The target is the Obg domain of the GTPase Obg from Streptococcus pneumoniae serotype 2.

Target sequence: SMFLDTAKIKVKAGNGGDGMVAFRREKYVPNGGPWGGDGGRGGNVVFVVDEGLRTLMDFRYNRHFKADSGEKGMTKGMHGRGAEDLRVRVPQGTTVRDAETGKVLTDLIEHGQEFIVAHGGRGGRGNIRFATPKNPAPEISENGEPGQERELQLELKIL

Starting minibinder: LKPGAIVNREQAFQLAIENLKENLKYLRESKDPKERKFAKEQVELAIEKFAEEGHPEIDALFAEFDEIIAAE

Predicted complex (target, then binder):
């Protein structure tokens, strides 16, 4: 007969970093030209199949997975550093279900298979992207977008 | 927009559209080479970061830019 191993976890992808408002310093011009760079992307939460893992037991004790957020944009039009993805190993044969909706998001079958379970947020654009001759030094930047947050039901058939 | 405004993605698209239209107007109509140079640089900076978004109205403005540059 068949036995079902299950775990419920929370995943949170990282937020994108905000864009920056910054100005080139110009002699006798208070705000010069635009200088603020973009924020970096937030890290994804990625499941990676590992055939060496046989149960969901580790997920009963480690149930929260949060990827890092991207950094804010910098001066000189420099981009904030994007965050690395958070890679979480799961057993071969794991079904990933959205705990809120009940829908299956994926079946993770092959060793080394990867699936993004929560997408990181996009970085916001700095003021360098928003200038015109009429307004060459705008005091405007774009927010970084939040990363996805999900509650997941993991299901593994044990024969 | 107010000084120090922090905009969301949709507001950023609307601002980008307005700015592209204005920069293209300077490219077509300005007799000041400095204004045309600044406007060209700003469209190029917008292309760098907004072209990947797939926004139809922004993409149309980029096509207009390409026509203006090709006519030079």

All structures and binding effects described here are computed predictions, not measurements.

## Design 1

Which binds the target more strongly, a binder with E48Q and K49F or the starting sequence, our initial reference?

Result: Probably the reference, according to the prediction. These swaps in helix 2 replace two charges with an amide and an aromatic ring. Neither binder can be placed reliably on the target, so no contacts explain the difference.

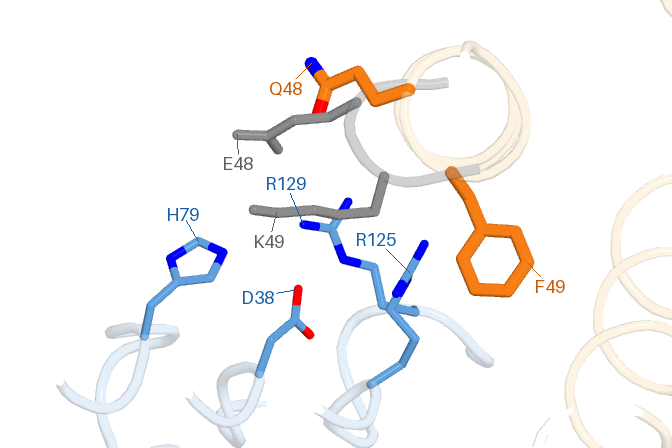
Binder swaps E48Q and K49F, with old side chains in gray, new ones in orange, and target D38, H79, R125 and R129 in blue. Dashes in these pictures mark polar contacts in a single prediction; the discussion ignores those that don't recur across predictions.

## Design 2

What happens to binding if I6S, N23T and E53Q go in together?

Result: Predicted binding decreases. Strand 1 loses a hydrophobic side chain, helix 1 an amide and helix 2 a negative charge. The binding mode remains uncertain, and no single swap can be blamed.

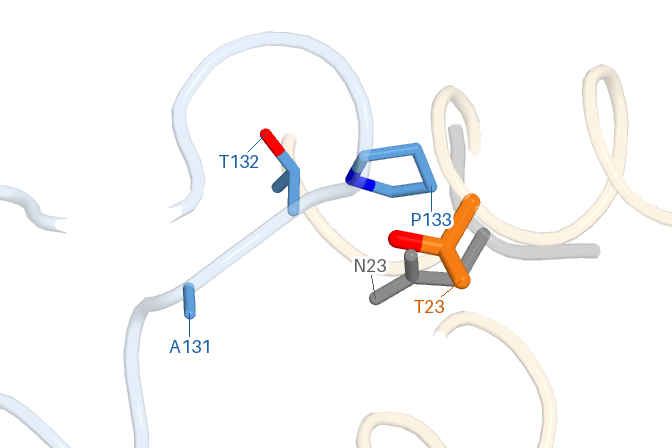
Binder swap N23T with target A131, T132 and P133.

## Design 3

Could A5K boost the binder's affinity?

Result: No, binding is expected to stay about level. A long, positive side chain replaces a methyl group in strand 1 without settling where the binder sits. The swap is not kept.

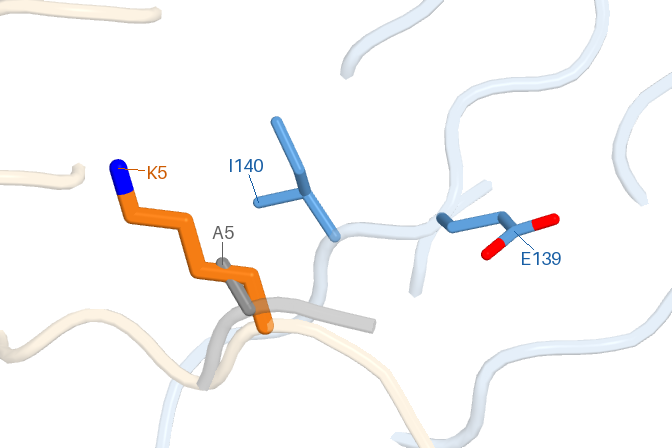
Binder swap A5K with target E139 and I140.

## Design 4

Suppose Q42Y is swapped in. Would that be an upgrade?

Result: No, a predicted downgrade. A bulky aromatic ring replaces a flexible amide in helix 2, but without a dependable structure for either complex, the cause is unclear.

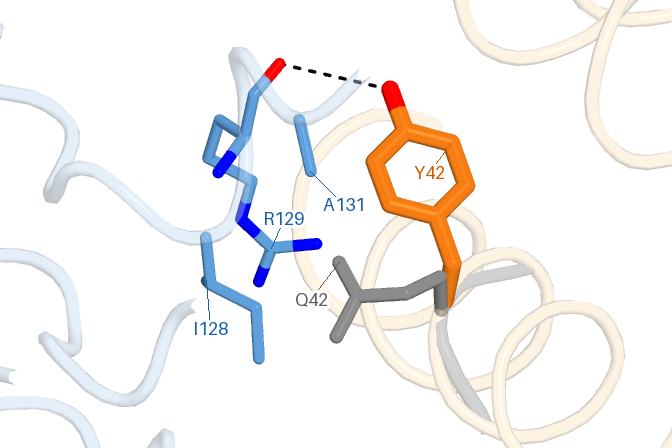
Binder swap Q42Y with target I128, R129 and A131, the old binder overlaid on the new pose.

## Design 5

Is there any binding penalty from A5T, E22H and L45Y?

Result: Yes, a computed penalty. The swaps add a branched polar group to strand 1, remove an acid from helix 1 and enlarge a side chain in helix 2. The binder's placement is still unresolved, and their effects cannot be separated.

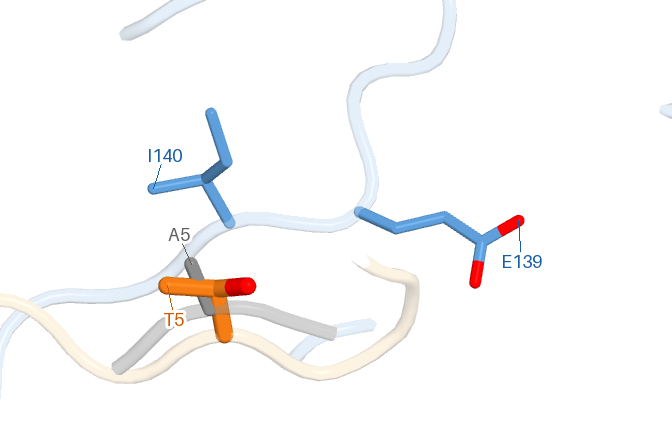
Binder swap A5T with target E139 and I140.

## Design 6

Does combining V7A, E22W and Q42V reduce binding?

Result: Yes, it reduces modelled binding. A side chain in strand 1 shrinks, while each of the first two helices trades a polar residue for a hydrophobic one. There are no trustworthy contacts to interpret, and the starting sequence remains the reference.

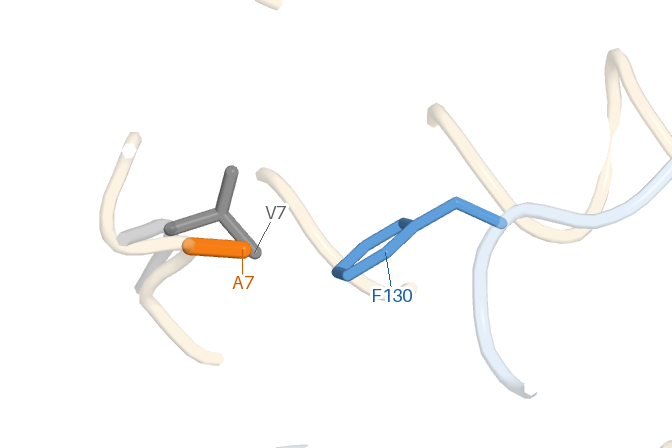
Binder swap V7A with target F130, the old binder overlaid on the new pose.

## Design 7

Rank K49R plus E53D against the reference: which binds more strongly?

Result: The variant is predicted to be stronger, and it has a credible position on the target, which the starting binder lacks. In helix 2, binder R49 forms a salt bridge with target D38, a hydrogen bond to H79 and a backbone hydrogen bond to R125. It also lies against target R129, despite their like charges. Binder D53 forms salt bridges with target R122 and R125.

Arginine's broad guanidinium group can engage more partners than lysine's amine, and the shorter aspartate may hold its charge well for the two target arginines. Either swap could be responsible, and both pass into the new reference.

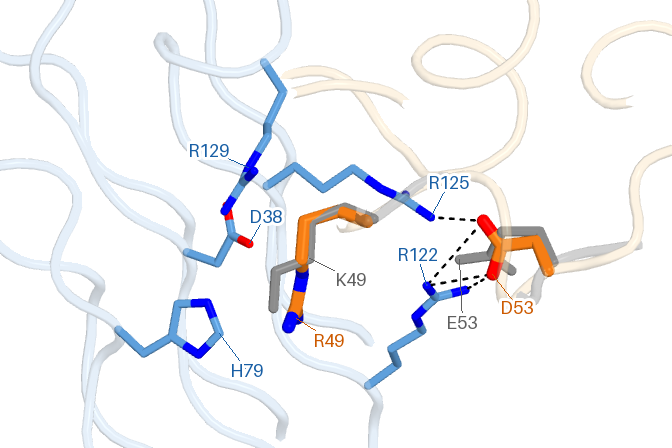
Binder swaps K49R and E53D with target D38, H79, R122, R125 and R129.

## Design 8

If I introduce I6K, what happens to binding?

Result: Predicted binding stays put. In strand 1, binder I6 rests against target N143. Lysine keeps that contact and adds a salt bridge with target D18, but comes close to the positive target K72, which may offset the attraction. Elsewhere, binder E22 trades its hydrogen bond to target T132 for a salt bridge with target K134, which binder Y26 now touches too. The reference is unchanged.

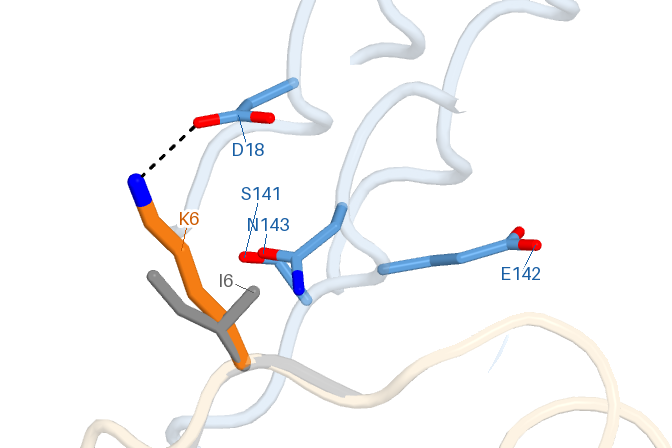
Binder swap I6K with target D18, S141, E142 and N143.

## Design 9

Could I6K together with F13L and Q14E boost affinity?

Result: Yes, a boost is predicted. Binder K6 again keeps the contact with target N143 and pairs with D18. In helix 1, binder residue 13 only grazes target R125, whether phenylalanine or leucine, and residue 14 has no consistent target partner before or after.

Since I6K alone makes little difference, the gain plausibly involves one or both helix swaps, though the contacts do not show how. All three enter the reference.

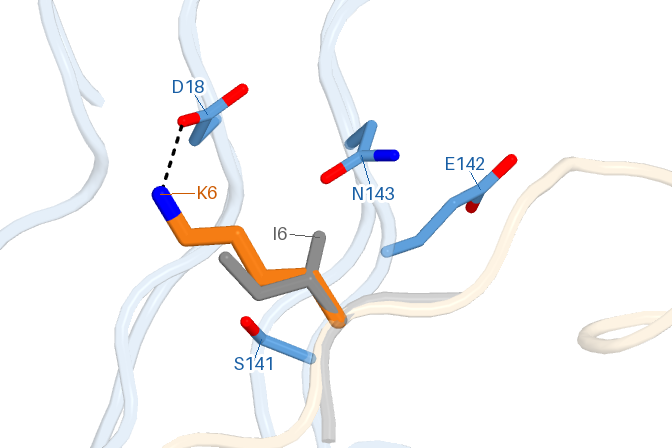
Binder swap I6K with target D18, S141, E142 and N143.

## Design 10

Suppose someone swaps in L45D. Is that an upgrade?

Result: No, a large predicted downgrade. Binder L45, in helix 2, sits against target I128 and makes a backbone hydrogen bond to R129. With aspartate, the binder no longer docks convincingly. The likely cost is losing a hydrophobic contact while forcing a charge next to a nonpolar side chain. L45 stays.

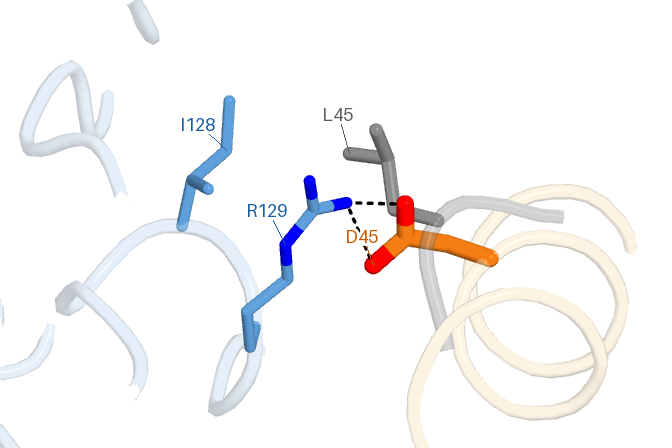
Binder swap L45D with target I128 and R129.

## Design 11

Any binding penalty from Y26L?

Result: Yes, a heavy one is predicted. Binder Y26, in helix 1, leans on target P133, whereas the leucine variant has no clear binding mode. Aromatic rings pair well with proline, and leucine's smaller, branched shape may be a poor substitute for that flat face. Y26 stays.

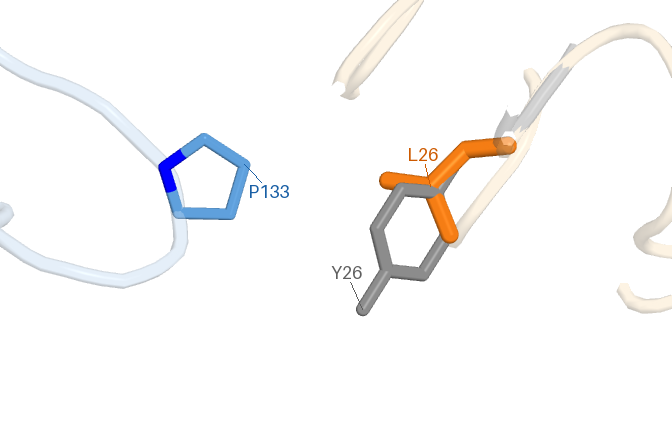
Binder swap Y26L with target P133, the old binder overlaid on the new pose.

## Design 12

Does K6I reduce binding to the target?

Result: No, it slightly increases computed binding. Restoring isoleucine in strand 1 gives up the salt bridge with target D18 and keeps the contact with N143. Together with design 8, this suggests the bridge brings little net benefit, perhaps because it competes with water, while isoleucine suits a strand. This design becomes the reference.

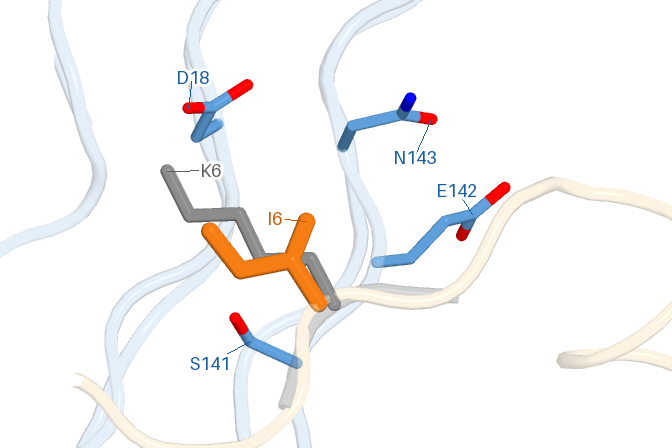
Binder swap K6I with target D18, S141, E142 and N143.

## Design 13

Which binds more strongly, the reference or a variant with L13W, N23L and D53Y?

Result: The reference, by a wide predicted margin. There, binder L13 only brushes target R125, binder N23 hydrogen bonds to the backbone of target A131 and touches T132, and binder D53 pairs with target R122 and R125.

The variant cannot be positioned reliably. Leucine lacks asparagine's amide, tyrosine lacks aspartate's charge, and tryptophan adds considerable bulk. Any of these could contribute, and none is kept.

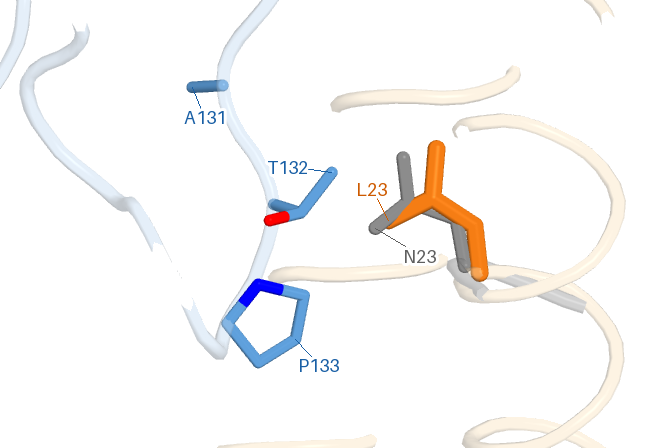
Binder swap N23L with target A131, T132 and P133.

## Design 14

What happens to binding when N19S and E52D are introduced?

Result: Modelled binding decreases sharply, and the binder's placement becomes uncertain. In the reference, N19 of helix 1 hydrogen bonds to the backbone of target F130 and touches T132, while E52 of helix 2 forms a salt bridge with target R122. Both replacements are shorter and may fail to reach those partners, though their separate effects are unknown. The reference stands.

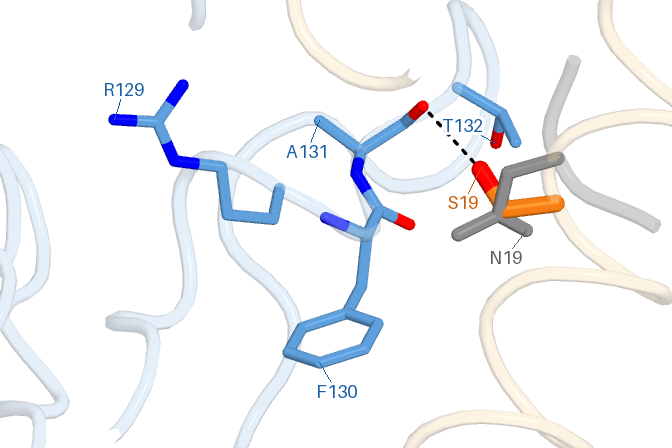
Binder swap N19S with target R129, F130, A131 and T132.

## Design 15

Could E52Q boost affinity for the target?

Result: No, it is expected to reduce binding. Binder Q52 still touches target R122, but the neutral amide cannot form glutamate's salt bridge. Since the side chains are similar in size, charge is the likely issue. Other contacts shift too: binder R9 settles against target R122, binder R49 is no longer close to that arginine's charge, and binder Q42 loses its hydrogen bond to the backbone of target I128. E52 stays.

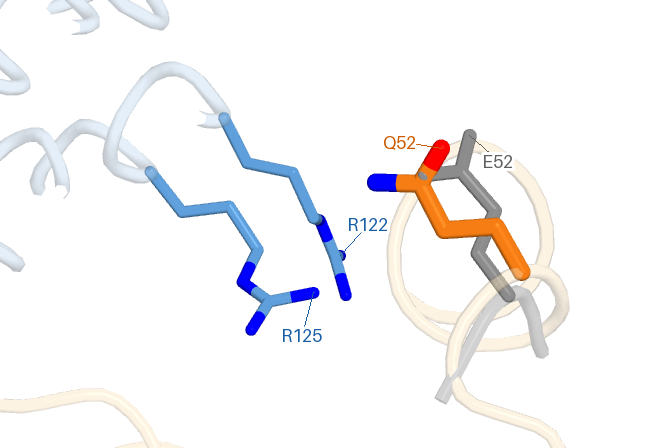
Binder swap E52Q with target R122 and R125.

## What does this target want from a binder?

The best design overall is design 12: LKPGAIVNREQALELAIENLKENLKYLRESKDPKERKFAKEQVELAIERFAEDGHPEIDALFAEFDEIIAAE

It carries F13L, Q14E, K49R and E53D and is predicted to bind far better than the starting sequence, with moderate confidence in its interface.

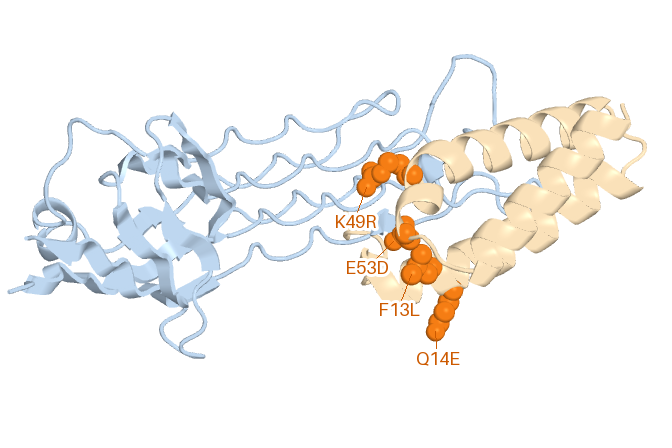
The final complex, with the target in pale blue, the binder in pale orange and the side chains that differ from the start as orange spheres.

The predictions favor acids at binder positions 52 and 53, with E52 facing target R122 and D53 facing both R122 and R125, alongside an arginine at 49 that reaches target D38. They also favor a hydrophobic residue at 45 against target I128 and an aromatic ring at 26 against target P133.

In the modelled complex, the amides of binder N19, N23 and Q42 hydrogen bond to the target backbone between I128 and A131. Binder A12, L15 and F50 gather around target F130, and binder F38 covers target A131 to P133 and P136. Binder A5 and V7 pair backbone to backbone with target E139, S141 and N143. Most of these roles rest on the structure or on combined swaps, so they are less certain. Between those strand residues, isoleucine at 6 does at least as well as lysine, so an extra salt bridge is not automatically a gain.

The predictions argue most strongly against aspartate at binder position 45 and leucine at 26. They also discourage neutralizing E52, placing tyrosine at 42, and combinations that shorten or remove the interface's amides and acids.